Shaping a nanobody against an acylphosphatase

The starting design is a 119-residue nanobody that sits against strands and neighbouring loops of its target, an acylphosphatase from Alphaproteobacteria. All structures and effects described here come from comparing computer predictions, and none is measured.

The target sequence is: MKKHLLIFGKVQGVGFRNWLYVKATEKNVHGWVKNTIKGEVEALLIGNNKDVNEIIKQCEIGPSTSRVMEIKIQDYKQDYFGKSFSVIH

The starting nanobody is: QLQLQESGPGLVKPSETLSLTCTVSGGSVISDSSIVGWIRQPPGKGLEWIGHIFYDGNTEYEPSLENRVTISVDTSKNQFSLKLSSVTAADTAVYYCARQDFLENIDHRGQGTLVTVSS

Co-folded model of the target and the binder:
């Protein structure tokens, strides 16, 4: 399963990227997470269906300091060869 | 149209460094929505990922190659590069440069260049 997420709300400057890194690493989910210039958190999640879906469910809440308003999710159709989860700064 | 073109020597001696350059045209070599990197296909085998670099300079390399690989970007020349040190015959392959754009959900790949490691 490969999913691209765009996460809206009070999600930057609240430890979201590091929080997601911990969650992804615990589940051996690959991909990346970054802040966008428009104030969103953007992520690519690659892994088995159960683990990716669980992480998406956790992202609906986020870290305690965040307030997630909406998540736009789409299938990622291209190859991604990375073998870890990267925080992009 | 964004295009990628590999360049570099097609023949490298054992123990030396394989050095390739990818020239990007029709767009920027790197942006905050993209990564660039290298893959290869040894003769009779499938594609093998070598590594990639993000726009912030963070790199990720295939663990088995990590100690021998450097990927870098030269934005002034609109190029990115691969250096693979201490090559052996096992490094003989067709090498491809690649650029992924996550926002547009589009991948670009060069035509590939054969590098042979031989005396």
């Amino acid at each position: 399963m490969k999913k691209h997420l765009l996460i809206f709300g009070k999600v930057q400057g609240v430890g979201f990227r590091n929080w997601l890194y911990v969650k992804a690493t615990e589940k051996n989910v690959h991909g990346w997470v970054k802040n966008t210039i428009k104030g969103e958190v953007e992520a690519l999640l690659i892994g088995n269906n159960k683990d990716v879906n669980e992480i998406i469910k956790q992202c609906e809440i986020g870290p305690s300091t965040s307030r997630v308003m909406e998540i736009k999710i789409q299938d990622y159709k291209q190859d991604y060869f990375g073998k870890s989860f990267s925080v992009i700064h | 149209q964004l295009q990628l073109q590999e360049s570099g020597p097609g023949l490298v001696k054992p123990s030396e460094t394989l050095s390739l350059t990818c020239t990007v045209s029709g767009g920027s070599v790197i942006s905050d929505s993209s990564i660039v990197g290298w893959i290869r296909q040894p003769p009779g085998k499938g594609l093998e990922w070598i590594g990639h670099i993000f726009y912030d300079g963070n790199t990720e390399y295939e663990p088995s190659l990590e100690n021998r690989v450097t990927i870098s970007v030269d934005t002034s020349k609109n190029q990115f590069s691969l250096k693979l040190s201490s090559v052996t015959a096992a490094d003989t392959a067709v090498y491809y440069c690649a650029r992924q754009d996550f926002l547009e959900n589009i991948d670009h790949r060069g035509q590939g260049t054969l590098v042979t490691v031989s005396s």

Residues are numbered sequentially along each chain, not by an antibody scheme. In the binder's CDR3 loop, Phe102 lies against target Trp32, Leu44, Tyr76 and Tyr80, while Gln100 and Asn105 form hydrogen bonds with a target loop. In CDR2, Phe54 and Tyr55 meet target Ile88, and in CDR1, Asp32 reaches target Lys34. The framework also takes part: Ile39 and Trp49 cover target Phe81, and Glu62 forms a salt bridge with target Lys83.

Is it true that Ile106→Ser, in the binder's CDR3, would leave binding unaffected? No, predicted binding drops. Ile106 only grazes target Gln78, yet with the small, polar serine the nanobody has no reliable placement on the target. So faint a contact does not explain the loss. The starting design remains the best design so far.

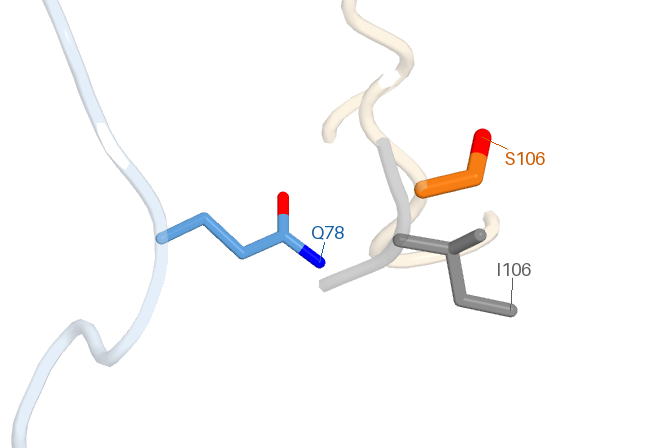
Ile106→Ser beside target Gln78, with the old side chain in gray, the new one in orange and the target in blue. In every panel, a dashed line is a polar contact in that particular model; the text goes by what most predictions agree on, which may be fewer bonds.

Is Ile106→Ser/Asp107→Ser, both in CDR3, likely to make the binder stickier toward the target? Yes, it is predicted to be far stickier. Ser106 brushes target Tyr76 and Gln78, Ser107 rests on Gln78 as the aspartate did, and binder Asn58 gains contact with target Ile88.

Since Ser106 alone does worse, the substitution at 107 makes the difference in this setting, although it is not tested by itself. Perhaps removing a negative charge eases the approach to the target loop bearing Asp79. Both serines are carried forward in the best design so far.

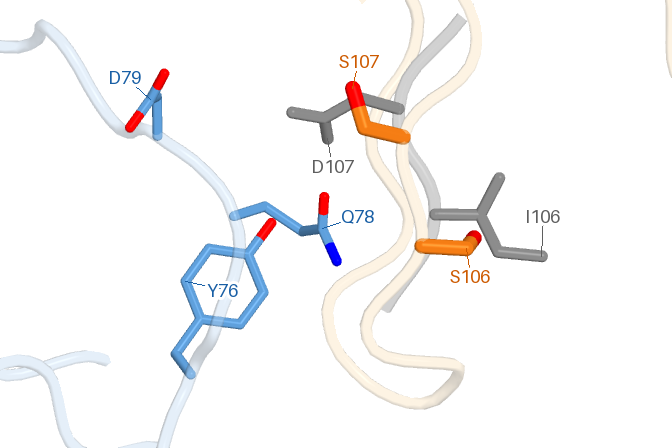
Ile106→Ser/Asp107→Ser with target Tyr76, Gln78 and Asp79.

Would you expect Ser106→His to destabilise the binder–target complex? Yes, the modelled complex is greatly destabilised. His106 makes a backbone hydrogen bond to target Gln78, and binder Gln100 and Asp101 also engage that residue. However, binder Phe102 loses target Leu44 and Tyr80, and Asn58 trades its packing on target Ile88 for a hydrogen bond to the Val87 backbone. The new polar contacts seem a poor exchange for the lost nonpolar packing, and Ser106 stays.

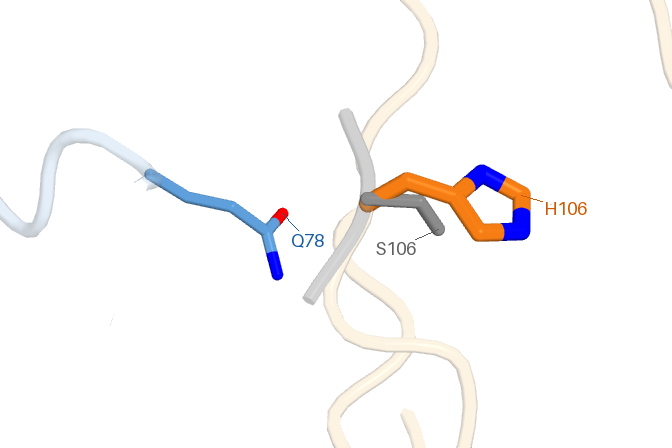
Ser106→His beside target Gln78.

Is it true that Asp32→Ser, in CDR1, would leave binding unaffected? No, computed binding falls sharply. Asp32 bonds to target Lys34 through its backbone, which serine could also do, but the variant finds no convincing fit. The acidic side chain may help by attracting the lysine or by shaping CDR1, so a backbone contact is no guarantee that a residue is replaceable.

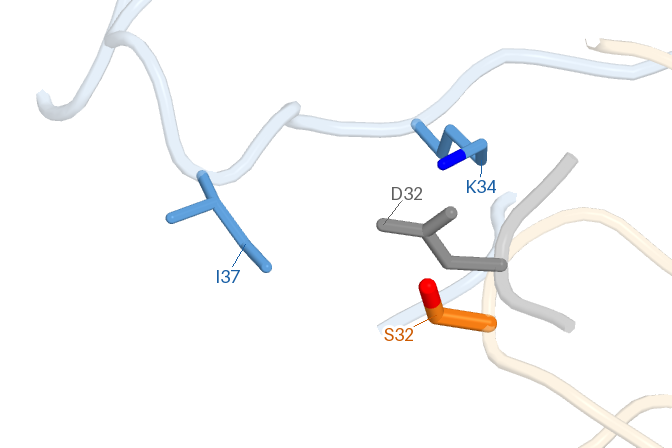
Asp32→Ser with target Lys34 and Ile37.

Is Asn105→Tyr, in CDR3, likely to make the binder stickier? No, it is predicted to be much less sticky. In the best design so far, Asn105 hydrogen-bonds to the backbone of target Asp75 and Lys77, lies against Tyr76 and Lys77, and bonds through its own backbone to Gln78. With tyrosine, the arrangement of the complex becomes uncertain. A compact amide can both donate and accept hydrogen bonds along an exposed backbone, and a bulky ring probably cannot copy that geometry.

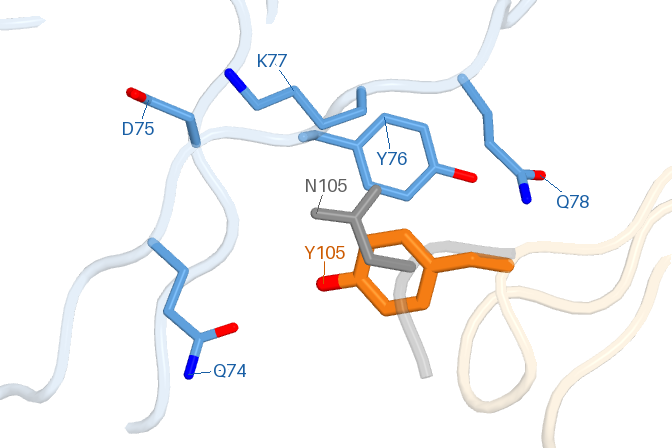
Asn105→Tyr along the target stretch from Gln74 to Gln78.

Would you expect Phe102→Tyr/Leu103→Pro, both in CDR3, to destabilise the complex? Yes, the prediction is a severe loss of stability. Phe102 sits among target Trp32, Leu44, Tyr76 and Tyr80, while Leu103 skims target His4 and Glu42. The variant has no dependable binding position. Tyrosine might push a hydroxyl into nonpolar surroundings, and proline might distort the loop, but this trial cannot separate their effects.

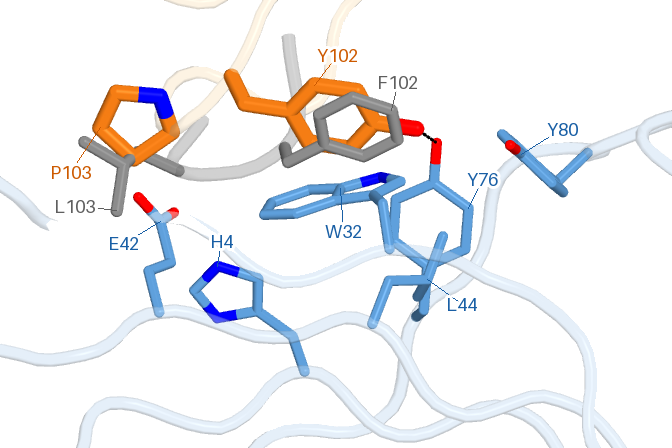
Phe102→Tyr/Leu103→Pro with target His4, Trp32, Glu42, Leu44, Tyr76 and Tyr80.

Is it true that His52→Asp, in CDR2, would leave binding unaffected? No, predicted binding is far weaker. His52 leans on target Tyr80, and with aspartate no clear docking emerges. Histidine offers a flat ring to its aromatic neighbour, whereas a short, charged side chain probably packs poorly and is costly to shield from water.

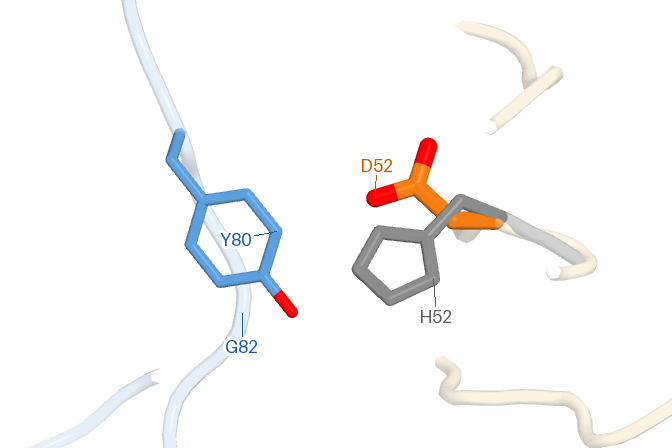
His52→Asp, laid onto the earlier design's pose, with target Tyr80 and Gly82.

Is Ser106→Asn, in CDR3, likely to make the binder stickier? No, it is expected to be far less sticky. Asn106 lightly touches target Gln78, and binder Gln100 and Asn105 add contacts with that glutamine. Meanwhile, Phe102 comes away from target Leu44 and Tyr80, and Asn58 from target Ile88. Histidine causes the same losses, which suggests that these larger polar residues at 106 shift the binder off its hydrophobic contacts.

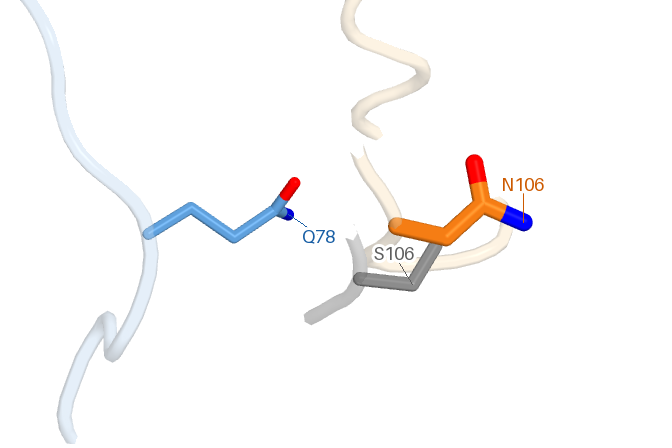
Ser106→Asn beside target Gln78.

Would you expect Asp32→Thr, in CDR1, to destabilise the complex? Yes, the computed complex is much less stable. The backbone hydrogen bond to target Lys34 fades to a glancing contact. Binder Asn58 leaves target Ile88 and bonds to the Val87 backbone, while Asn105 gains a hydrogen bond to target Gln78. Threonine, like serine, is polar but uncharged, so polarity alone appears insufficient at this position.

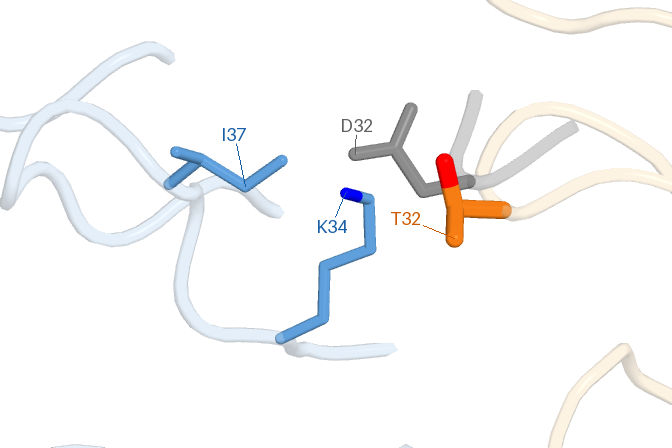
Asp32→Thr with target Lys34 and Ile37.

Is it true that Asp32→Ser/Asn105→Trp, spanning CDR1 and CDR3, would leave binding unaffected? No, modelled binding drops steeply. The original residues hold target Lys34 and the backbone around Asp75 and Lys77, while the variant cannot be placed with any certainty. Ser32 is already very damaging alone, so the tryptophan's share is unknown, though it plainly offers no rescue.

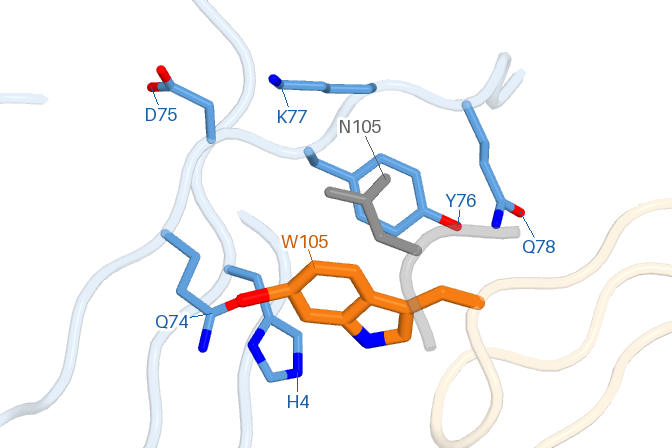
Asn105→Trp with target His4 and the stretch from Gln74 to Gln78.

Is Phe102→Asn, in CDR3, likely to make the binder stickier? No, its predicted grip is far weaker. The ring that meets target Trp32, Leu44, Tyr76 and Tyr80 gives way to a small amide, and no well-defined complex results. This trial isolates position 102, and it suggests that this aromatic and aliphatic patch needs a large nonpolar partner.

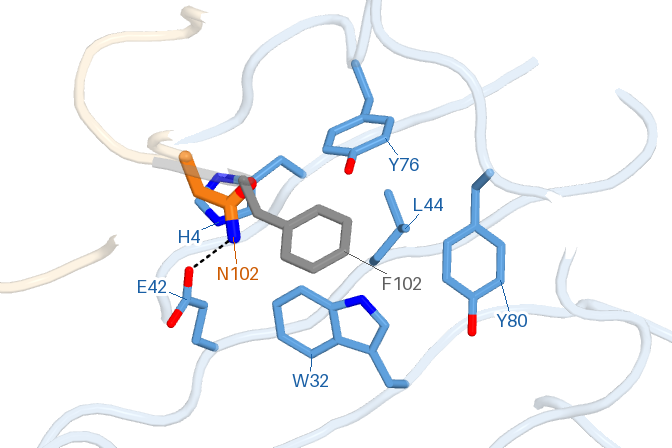
Phe102→Asn among target His4, Trp32, Glu42, Leu44, Tyr76 and Tyr80.

Would you expect Asp32→Tyr, in CDR1, to destabilise the complex? Yes, predicted stability falls a long way. Where aspartate supports a backbone bond to target Lys34, tyrosine leaves the binder's position unresolved. Small, branched and aromatic replacements all do badly, pointing to aspartate's charge or its influence on loop shape as the likely reason.

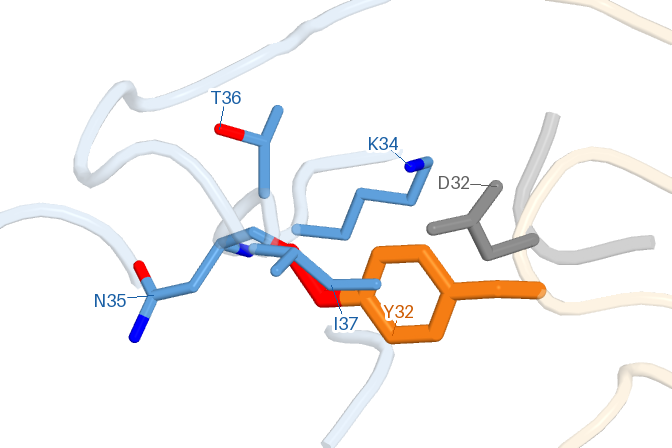
Asp32→Tyr with target Lys34, Asn35, Thr36 and Ile37.

Is it true that Gln100→Asp, in CDR3, would leave binding unaffected? No, binding is computed to be much weaker. Gln100 hydrogen-bonds to the backbone of target Asp79, and the variant yields no trustworthy arrangement. Aspartate is shorter, lacks the amide's hydrogen-bond donor and brings negative charge toward an acidic residue, any of which could account for the loss.

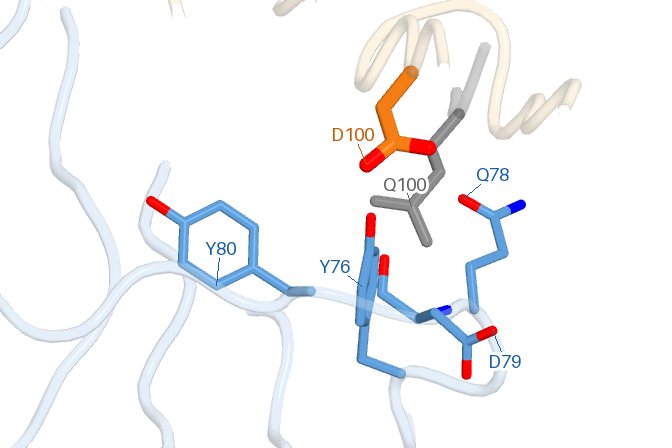
Gln100→Asp with target Tyr76, Gln78, Asp79 and Tyr80.

Is Phe54→Leu/Asn105→Leu, in CDR2 and CDR3, likely to make the binder stickier? No, it is predicted to be far less sticky. Phe54 covers target Trp32 and Ile88, and Asn105 bonds along the target backbone. With both leucines, the binder has no settled position. Leucine lacks both the broad face of phenylalanine and the polar groups of asparagine, so either substitution could be responsible. The best design so far still carries only Ser106 and Ser107 as changes.

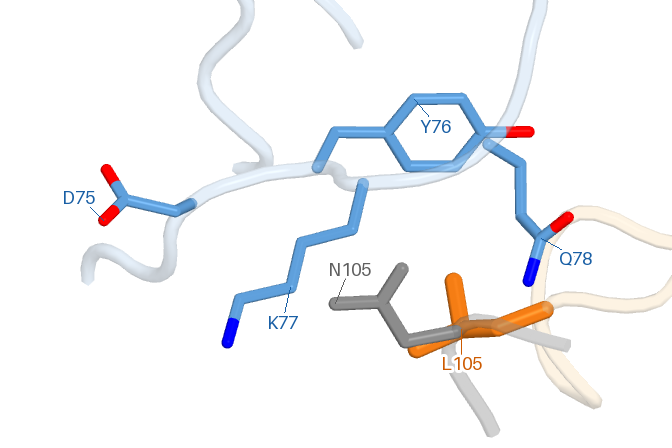
Asn105→Leu with target Asp75, Tyr76, Lys77 and Gln78.

Would you expect Asn58→Thr, in CDR2, to destabilise the complex? No, the modelled complex is stabilised. Both residues rest against target Ile88, so the contacts alone do not explain the gain. Threonine's methyl group may suit the nonpolar isoleucine better than an amide does. Thr58 joins the two serines in the best design so far.

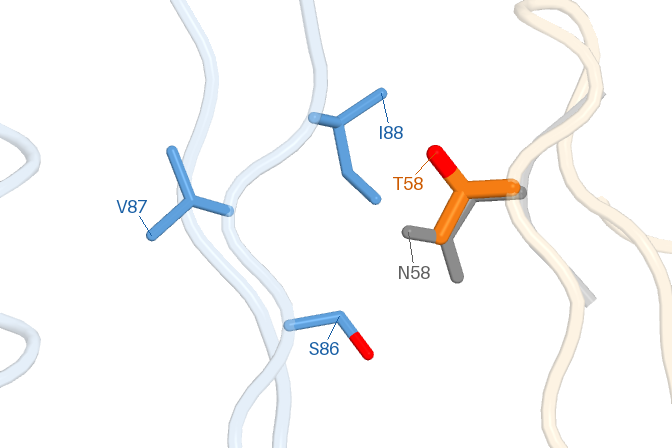
Asn58→Thr with target Ser86, Val87 and Ile88.

Is it true that Tyr55→Met, in CDR2, would leave binding unaffected? No, predicted binding rises. Tyr55 lies against target Lys34 and Ile88, whereas Met55 makes no lasting contact, and binder Phe54 also loses target Ser86. In return, CDR1 engages more fully: Asp32 gains a salt bridge to target Lys34 and packing against Ile37, and Ser33 hydrogen-bonds to target Glu42. Removing the ring may free the lysine to pair with Asp32. Met55 is kept.

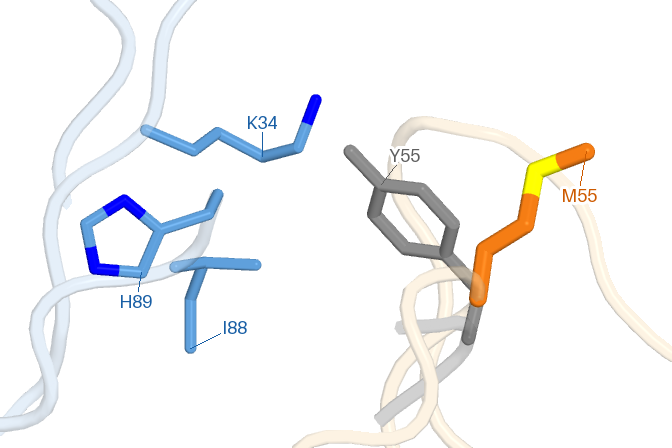
Tyr55→Met with target Lys34, Ile88 and His89.

The best design overall carries Tyr55→Met/Asn58→Thr/Ile106→Ser/Asp107→Ser and is predicted to bind far better than the start, with a confidently modelled interface.

Its sequence is: QLQLQESGPGLVKPSETLSLTCTVSGGSVISDSSIVGWIRQPPGKGLEWIGHIFMDGTTEYEPSLENRVTISVDTSKNQFSLKLSSVTAADTAVYYCARQDFLENSSHRGQGTLVTVSS

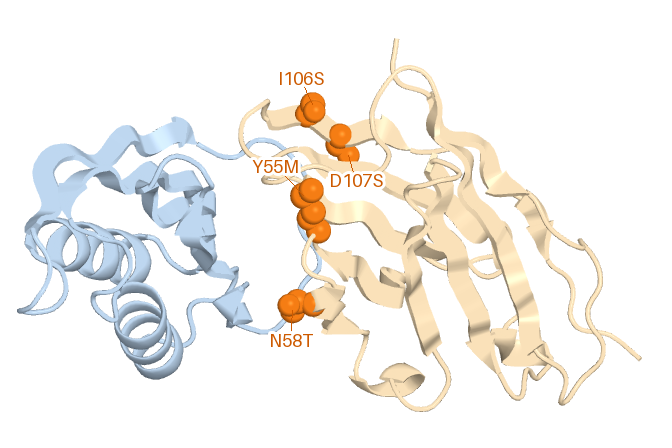
The whole final complex, with the target in pale blue, the binder in pale orange and the side chains that differ from the start as orange spheres.

Against this target, the predictions favor a nonpolar centre, with binder Phe102 on target Trp32, Leu44, Tyr76 and Tyr80, and the ring of His52 beside Tyr80. Binder Phe54 covers target Trp32 and Ile88, although it is never changed alone, and threonine suits position 58 better than asparagine. Binder Ile39, Trp49, Glu60 and Glu62 hold the target loop from Phe81 to Ser84, but their preferences are untested.

Around that centre, the predictions favor amides at binder positions 100 and 105 to bond with the target's backbone, aspartate at 32 facing target Lys34, methionine over tyrosine at 55, and serines together at 106 and 107. They argue against aspartate at 52 or 100, neutral replacements at 32, a small polar residue at 102, a bulky ring at 105, and histidine or asparagine at 106, where added hydrogen bonds come with a loss of central packing.